# Mutating a nanobody against an Imm-5-like domain-containing protein

The surface this nanobody covers on its target, an Imm-5-like domain-containing protein, is almost entirely helical. Aspartates and glutamates lie among valine, alanine and leucine side chains, and arginines, tryptophans and a histidine also contribute to the site.

Target sequence: MKPDTSDPTLPERDRQELIRWTVACAERLLPVFSAARPDDPRPGEALDGAVQFADGQLAVGKMRKLAFGCHAAAREASEDASTAVARACGQAVAVAHMAGHSRELARYTKKALAGTELARELEWQRAHVPERFREYVYSNLE

Starting nanobody: EVQLVESGGGLVQAGGSLRLSCVASGIIDLSGYSAWYRQPPGNERDWVATILRYSTSYADSVKGRFTVSRDNAKNTLYLQMNSLEPEDTATYYCWDLVNLIWGQGTLVTVSS

In silico complex, binder last:
């Protein structure tokens, strides 16, 4: 069943499915952050927690702290691309509370990458979002 | 061409053990997030175990009996299954979260 595009939250089962995609998007960007900030584990830890949430092994209430860790990592990063990736990780894991955060992945990808690499990555993201969520994620970006 | 290939399934008596393998080919790097799922006959695909960057996690039904592990040098994911019961009968699938790709599955049949 296709999710309601006007619902910013969606049911938990939908958030558990959609967050696998947002985590995949963020994981593909994470090397940009890790290369610049090899000693800051917070974005990677947050993505680990989001997978645990998707698997039913971490309660939604635990996810806010992980998202805050990503935004702290973003504030401490000194380069625009690294900041953008940390913000993308924060948005990816925030889907645990509100599915509407999934709409932010493309925005932060555009801040992290450029040129043909950006074009390929945005194409990959759109192609790999689960079909039933594609309109939910992308309808407000057109 | 990017593939995940599971192996090690078969017929085993209750109480027995099997070790499943999942070998990635192409550009897949299993050093990230990987998981095992299973689909019992006539049922939905169920999560079994996940291996993360810093930890592992397991479905309640398999905790203490199953162990997920990874050999990054061989780009291979493992599932050690001990104390098998008939309810563990299923097709077992490897899943790569980073590329959102399923393997083809390997059948495990546990007889009483």
């Amino acid at each position: 069943m296709k999710p309601d595009t006007s619902d910013p939250t969606l049911p938990e089962r939908d958030r558990q499915e959609l967050i696998r995609w947002t985590v995949a998007c963020a994981e593909r960007l994470l090397p940009v952050f890790s290369a610049a900030r090899p000693d800051d584990p917070r974005p990677g830890e947050a993505l680990d927690g989001a997978v645990q949430f998707a698997d039913g092994q971490l309660a939604v209430g635990k996810m806010r702290k992980l998202a805050f860790g990503c935004h702290a990592a973003a504030r401490e990063a000194s380069e625009d691309a690294s900041t953008a990736v940390a913000r993308a990780c924060g948005q990816a894991v925030a889907v645990a509370h509100m599915a509407g955060h999934s709409r932010e992945l493309a925005r932060y990808t555009k801040k992290a990458l450029a040129g043909t690499e950006l074009a390929r990555e945005l194409e990959w993201q759109r192609a790999h979002v689960p079909e039933r969520f594609r309109e939910y994620v992308y309808s407000n970006l057109e | 061409e990017v593939q995940l290939v599971e192996s090690g399934g078969g017929l085993v008596q209750a109480g027995g053990s099997l070790r499943l393998s999942c070998v990635a080919s192409g550009i897949i790097d299993l050093s990230g997030y990987s998981a095992w799922y299973r689909q019992p006959p006539g049922n939905e695909r169920d999560w079994v175990a996940t291996i993360l960057r810093y930890s592992t996690s397991y479905a309640d039904s398999v905790k203490g009996r199953f162990t997920v592990s990874r050999d990054n040098a061989k780009n291979t994911l493992y599932l050690q299954m001990n104390s098998l019961e008939p309810e563990d009968t299923a097709t077992y699938y490897c899943w790569d979260l980073v590329n959102l790709i399923w393997g083809q599955g390997t059948l495990v049949t546990v007889s009483s």

Numbering runs sequentially along each chain and follows no antibody scheme. All mutations are in the binder, whose variable loops are CDR1, CDR2 and CDR3. Structures and outcomes alike are computed rather than measured, with each effect drawn from a comparison of predicted interfaces. Every candidate is made from, and judged against, the best design so far, called the incumbent.

## N99V

Q: N99 in CDR3 only grazes target R28, W124 and H128. What happens when this polar residue becomes valine?

A: Predicted affinity falls sharply, and N99 stays. The binder can no longer be placed reliably. Such light contacts do not explain the loss, though asparagine may support a loop shape that a β-branched residue disfavors.

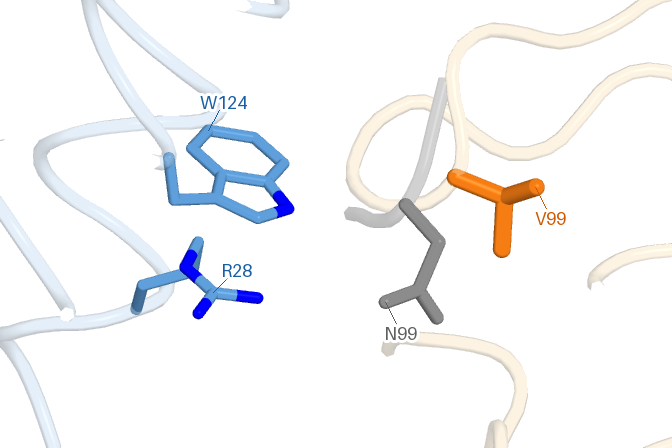
N99V beside target R28 and W124, with the old side chain in gray, the new one in orange and target residues in blue. The close-ups each come from a single predicted structure, whose polar contacts are dashed; the text goes by what most predictions agree on, which may be fewer bonds.

## Y33F

Q: Y33 in CDR1 lies against target V23, E27, L47, D48 and V51, and hydrogen-bonds to the E27 and D48 side chains and the G44 and D48 backbone. What does removing its hydroxyl do?

A: Predicted binding is essentially unchanged, and the incumbent stands. Phenylalanine keeps the same packing partners without the hydrogen bonds, and binder W47 loses its bond to target D55. The ring appears to matter more than the hydroxyl.

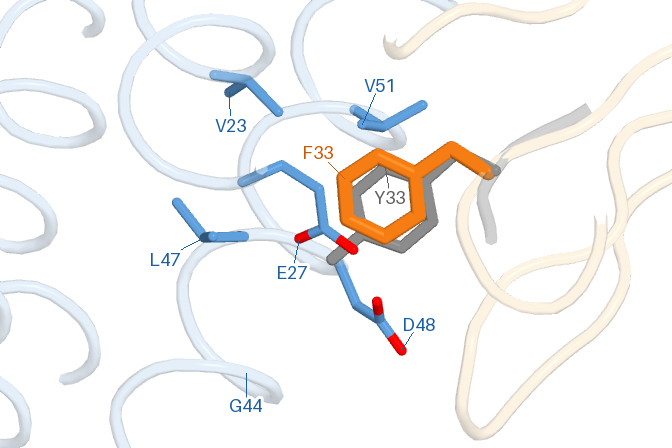
Y33F among target V23, E27, G44, L47, D48 and V51.

## T50E and L97Q

Q: T50 in CDR2 hydrogen-bonds to target D55, while L97 in CDR3 rests on target V23, A24 and V51. How do glutamate and glutamine fare in their places?

A: The candidate comes out far behind in the prediction, with no dependable binding geometry, and is dropped. Glutamate may repel target D55, and glutamine may suit the nonpolar patch poorly, but the effects cannot be separated.

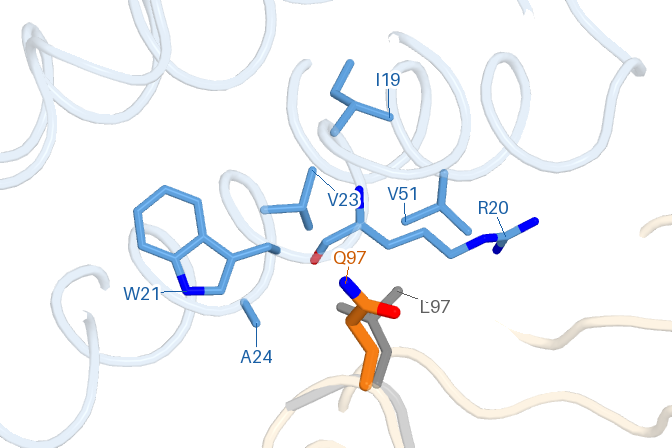
L97Q, laid onto the earlier design's pose, with target I19, R20, W21, V23, A24 and V51.

## L100E

Q: L100 in CDR3 contacts target W21, A24, W124 and H128. What is the effect of glutamate here?

A: The predicted effect is negative, so the incumbent is unchanged. The new contacts are too uncertain to describe. One plausible cause is the added negative charge, which is costly to shield from water and approaches an already acidic site.

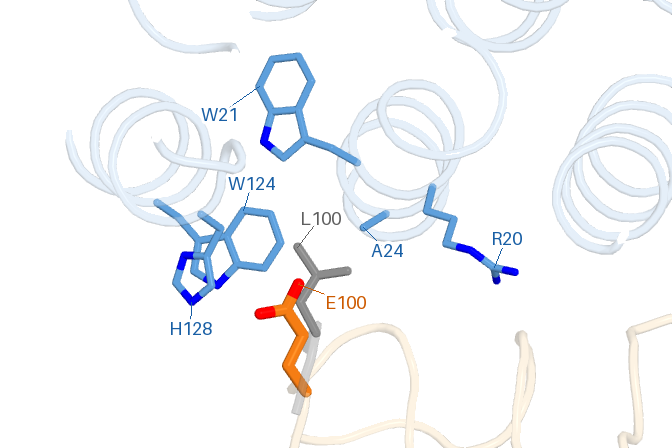
L100E with target R20, W21, A24, W124 and H128.

## R53N

Q: R53 in CDR2 forms salt bridges with target E27 and D48, leans on target G44, and hydrogen-bonds to that same D48 through its backbone. How does asparagine compare?

A: The modelled interaction gets weaker, and R53 stays. No clear docking arrangement emerges, probably because a short, neutral side chain cannot replace arginine's pairing with the target's acids.

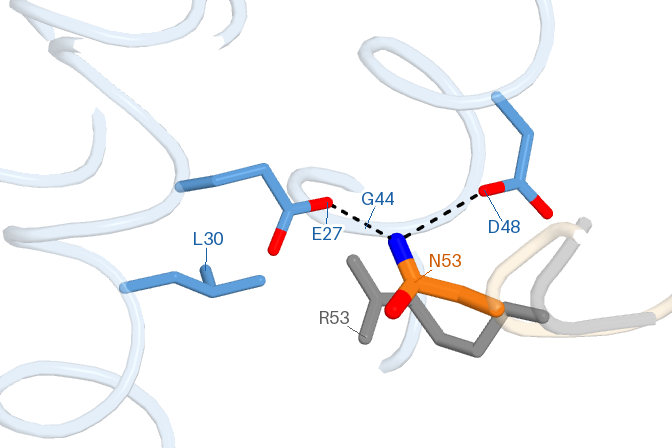
R53N with target E27, L30, G44 and D48.

## G32A

Q: G32 in CDR1, next to binder Y33, has no persistent contact with the target. Does adding a methyl group matter?

A: G32A is predicted to boost binding and joins the incumbent. Alanine makes no lasting contact either, so contacts do not explain the gain. It may restrict the flexible backbone and help hold the neighboring ring in place.

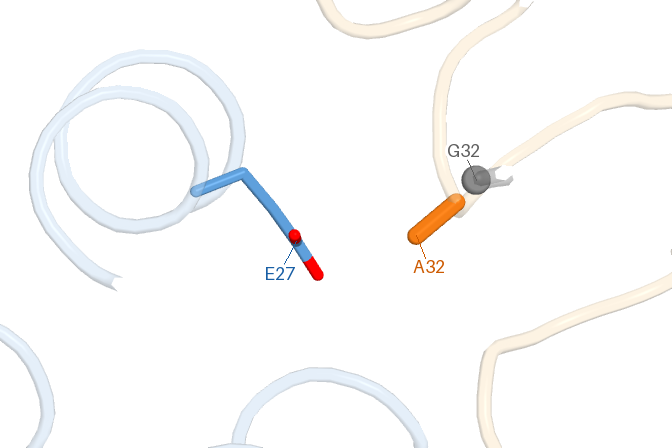
G32A with target E27.

## I28T and S57T

Q: Neither I28 in CDR1 nor S57 in CDR2 touches the target consistently. What follows when both become threonine?

A: Predicted affinity rises, and both mutations are carried forward with G32A. Binder T28 still has no regular partner, T57 brushes target Q52, D55 and Q57, and binder Y37 loses its hydrogen bond to target R20. The new contact may help, as may a more polar CDR1, but neither mutation can be credited alone.

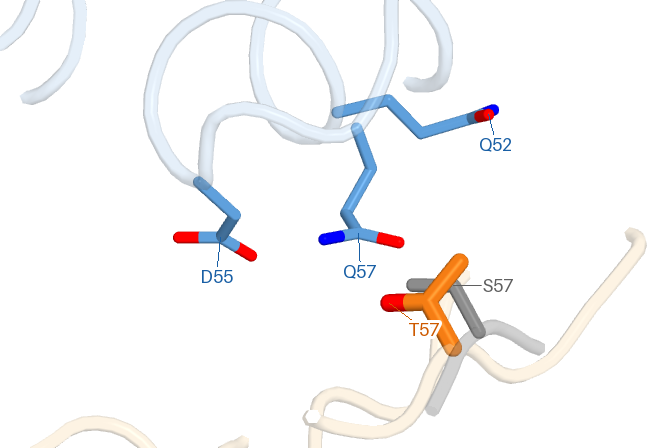
S57T with target Q52, D55 and Q57.

## R53Y

Q: In this incumbent, R53 forms a salt bridge with target E27, while retaining its contact with target G44 and its backbone bond to target D48. What does tyrosine do here?

A: It is predicted to diminish binding greatly and is discarded. The binder's position becomes uncertain. Tyrosine is large but uncharged, which suggests that bulk cannot substitute for arginine's flexible reach and positive charge.

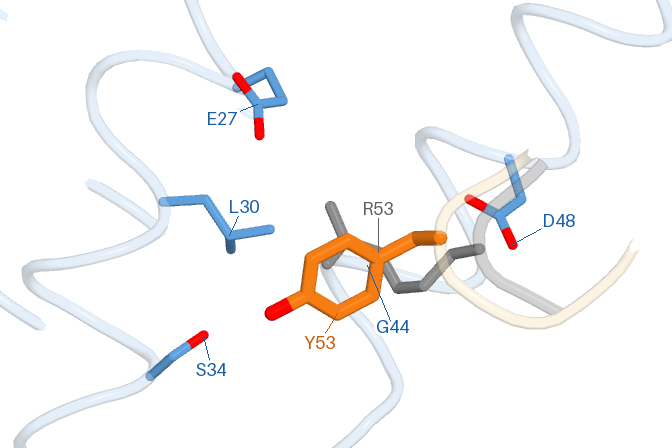
R53Y with target E27, L30, S34, G44 and D48.

## R53N and L97V

Q: Binder R53 pairs with target E27, and binder L97 now sits against target R20, V23, A24 and V51. What if both are shortened, to asparagine and valine?

A: The modelled interaction gets much weaker, and neither mutation is kept. N53 only skims target E27 and D48, and V97 scarcely reaches target V23, A24 and V51. New contacts elsewhere do not compensate: binder Y37 bonds to target D55, binder L52 meets target D48, and binder Y54 meets target P41. R53N was unfavorable alone, and looser packing at position 97 probably adds to the cost.

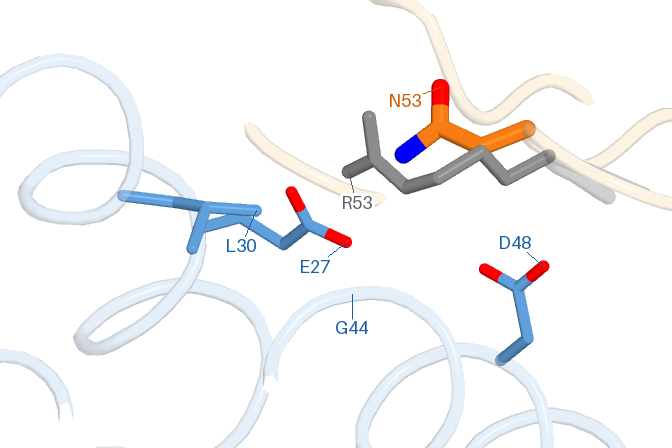
R53N with target E27, L30, G44 and D48.

## L97R

Q: Binder L97 covers the target's nonpolar V23, A24 and V51 and also touches its R20. With target D55 nearby, how does arginine fare?

A: Predicted affinity falls steeply, so L97 remains. Arginine gains a salt bridge with target D55 and still contacts target V51, but gives up the other packing and brings its charge close to target R20. Binder Y33 also loses its hydrogen bond to target E27. Repulsion and lost nonpolar contact likely outweigh the new ion pair.

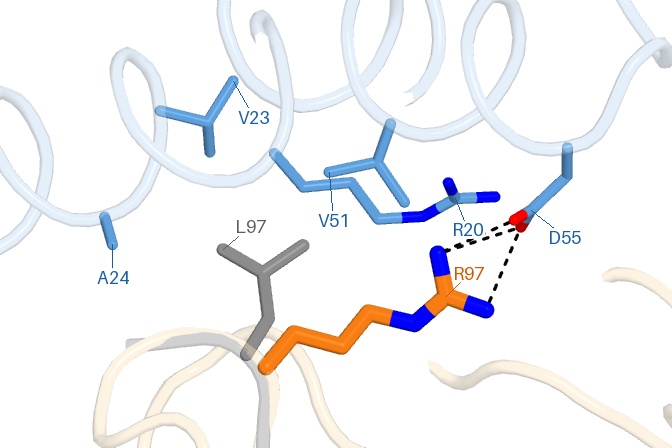
L97R with target R20, V23, A24, V51 and D55.

## L52I

Q: L52 in CDR2 nestles against target V51 and Q52. What comes of exchanging it for its isomer, isoleucine?

A: The predicted effect is strongly negative, and leucine is retained. There is no trustworthy model of the new contacts. Since size and hydrophobicity hardly change, shape is the likely cause: branching nearer the backbone may crowd the loop or misfit the target helix.

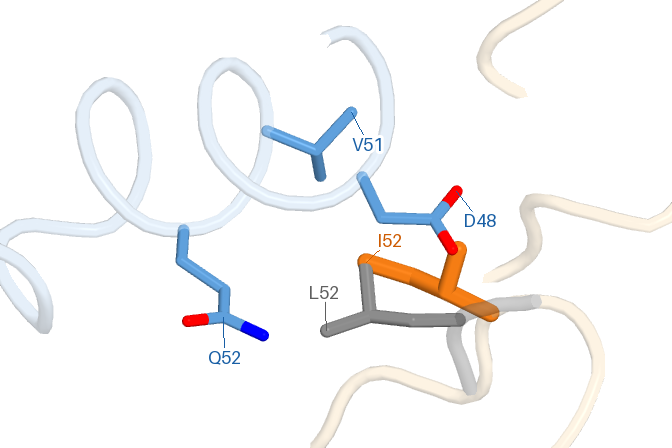
L52I with target D48, V51 and Q52.

## L100Q

Q: Binder L100 now lies against target A24, W124 and H128. What happens with glutamine, which is polar but neutral?

A: This candidate comes out ahead in the prediction and becomes the incumbent. Q100 keeps only the contact with target H128, so packing does not account for the gain. The position may be exposed enough to prefer a polar group, and the contrast with L100E suggests that charge was glutamate's problem.

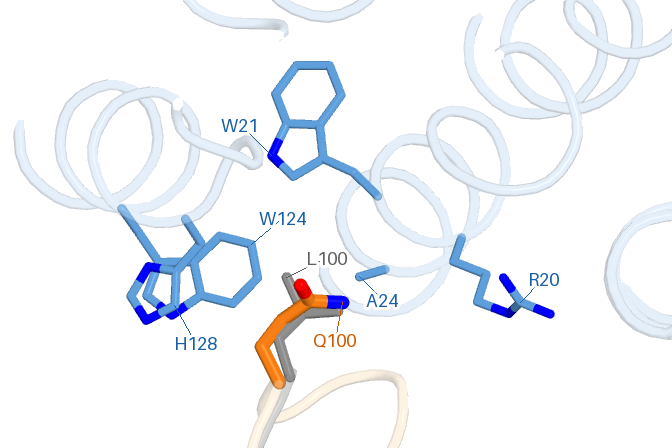
L100Q with target R20, W21, A24, W124 and H128.

## Y33R and Q100N

Q: Binder Y33 contacts target V23, E27, L47 and V51, and both touches and hydrogen-bonds to target D48. Binder Q100 rests on target H128. What do arginine at 33 and asparagine at 100 bring?

A: Together they are predicted to diminish binding severely, and the incumbent holds. R33 forms salt bridges with target E27 and D48, bonds to the backbone of target G44 and touches target L47, but leaves target V23 and V51. N100 has no stable contact, and binder W47 loses its bond to target D55. Charge pairing may be a poor trade for the ring, though the shorter amide could share the blame.

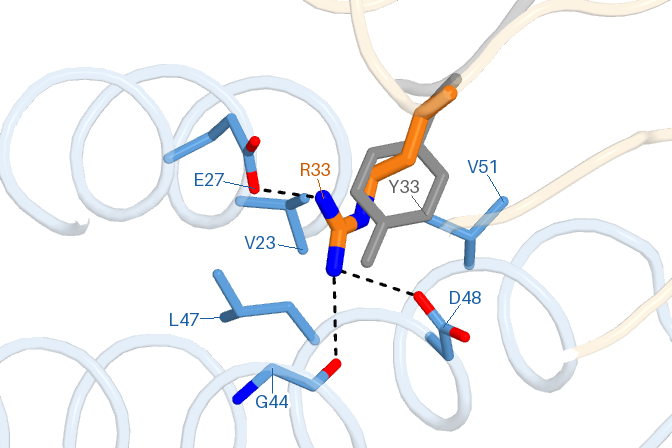
Y33R with target V23, E27, G44, L47, D48 and V51.

## R53I and N99T

Q: Binder R53 engages target E27, G44 and D48, while binder N99 lightly touches target H128. How do isoleucine and threonine compare?

A: The pair comes out behind in the prediction and is set aside. I53 keeps only the backbone bond to target D48, and T99 has no steady partner. Binder A32, L52 and Y54 gain contacts, but binder W47, L97 and V98 lose some. The missing salt bridge is a likely contributor, although neither mutation is tested alone.

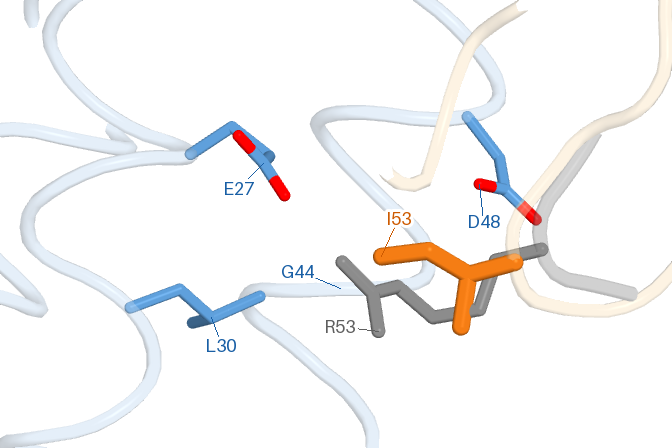
R53I with target E27, L30, G44 and D48.

## Y33W

Q: The ring of binder Y33 sits among target V23, E27, L47, D48 and V51. What does the larger ring of tryptophan do?

A: The modelled interaction gets far weaker, and Y33 stays. Tryptophan still touches target V23, E27, L47 and V51 and hydrogen-bonds to target D48, but no longer packs against that aspartate or bonds to its backbone. These modest changes only partly explain the loss. Since phenylalanine is tolerated, the space probably suits a single ring.

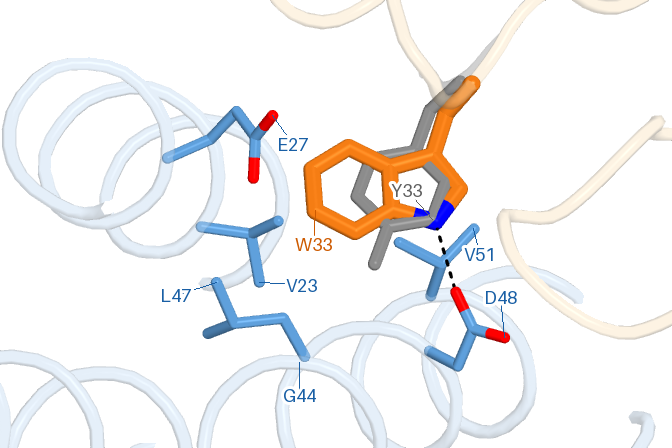
Y33W with target V23, E27, G44, L47, D48 and V51.

## Y33F and R53S

Q: Binder Y33 hydrogen-bonds to target D48, and binder R53 forms a salt bridge with target E27. What results from phenylalanine and serine together?

A: Predicted affinity falls a long way, leaving no well-defined complex, and both mutations are rejected. Y33F alone made little difference in the starting design, so losing arginine is the likelier cause, though the two changes may compound each other.

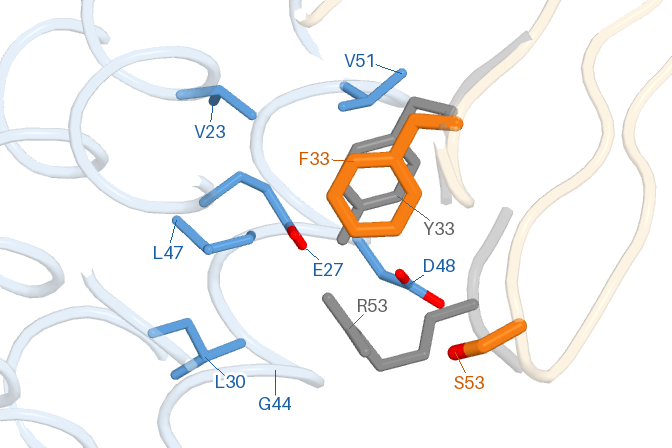
Y33F and R53S, laid onto the earlier design's pose, with target V23, E27, L30, G44, L47, D48 and V51.

## The final design

The best design carries I28T, G32A, S57T and L100Q. It comes out far ahead of the starting nanobody in the prediction, and its interface is modelled with confidence.

Final sequence: EVQLVESGGGLVQAGGSLRLSCVASGITDLSAYSAWYRQPPGNERDWVATILRYSTTYADSVKGRFTVSRDNAKNTLYLQMNSLEPEDTATYYCWDLVNQIWGQGTLVTVSS

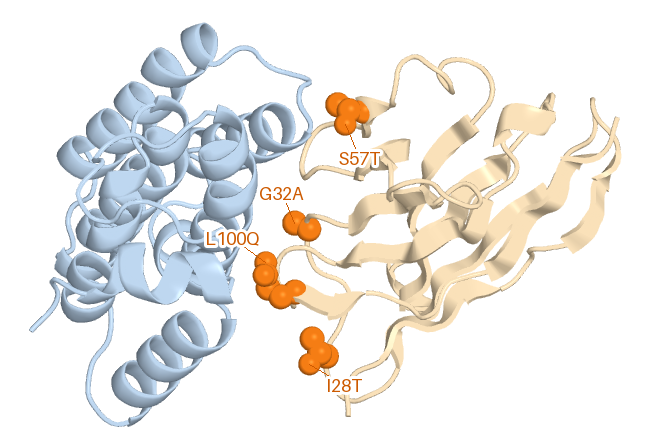
The final complex, with the target in pale blue, the binder in pale orange and the side chains that differ from the start as orange spheres.

## What this target wants from a binder

The predictions favor a close nonpolar fit around target V23, A24 and V51, supplied by a single aromatic ring at binder position 33 and leucines at 52 and 97. Beside this patch they favor arginine at 53, paired with target E27; every candidate that replaces it falls behind. Binder W47 and T50 hydrogen-bond to target D55, and binder Y54 and V98 add packing, though their individual contributions are untested.

The predicted gains come from the margins of the interface: alanine at 32, neutral glutamine at 100, and threonines at 28 and 57 taken together. Asparagine is best retained at 99 despite its slight contact.

The predictions argue against tryptophan at 33, isoleucine at 52, arginine at 97 and glutamate at 100. Although the surface is acidic, they do not favor new salt bridges that come at the expense of its nonpolar contacts.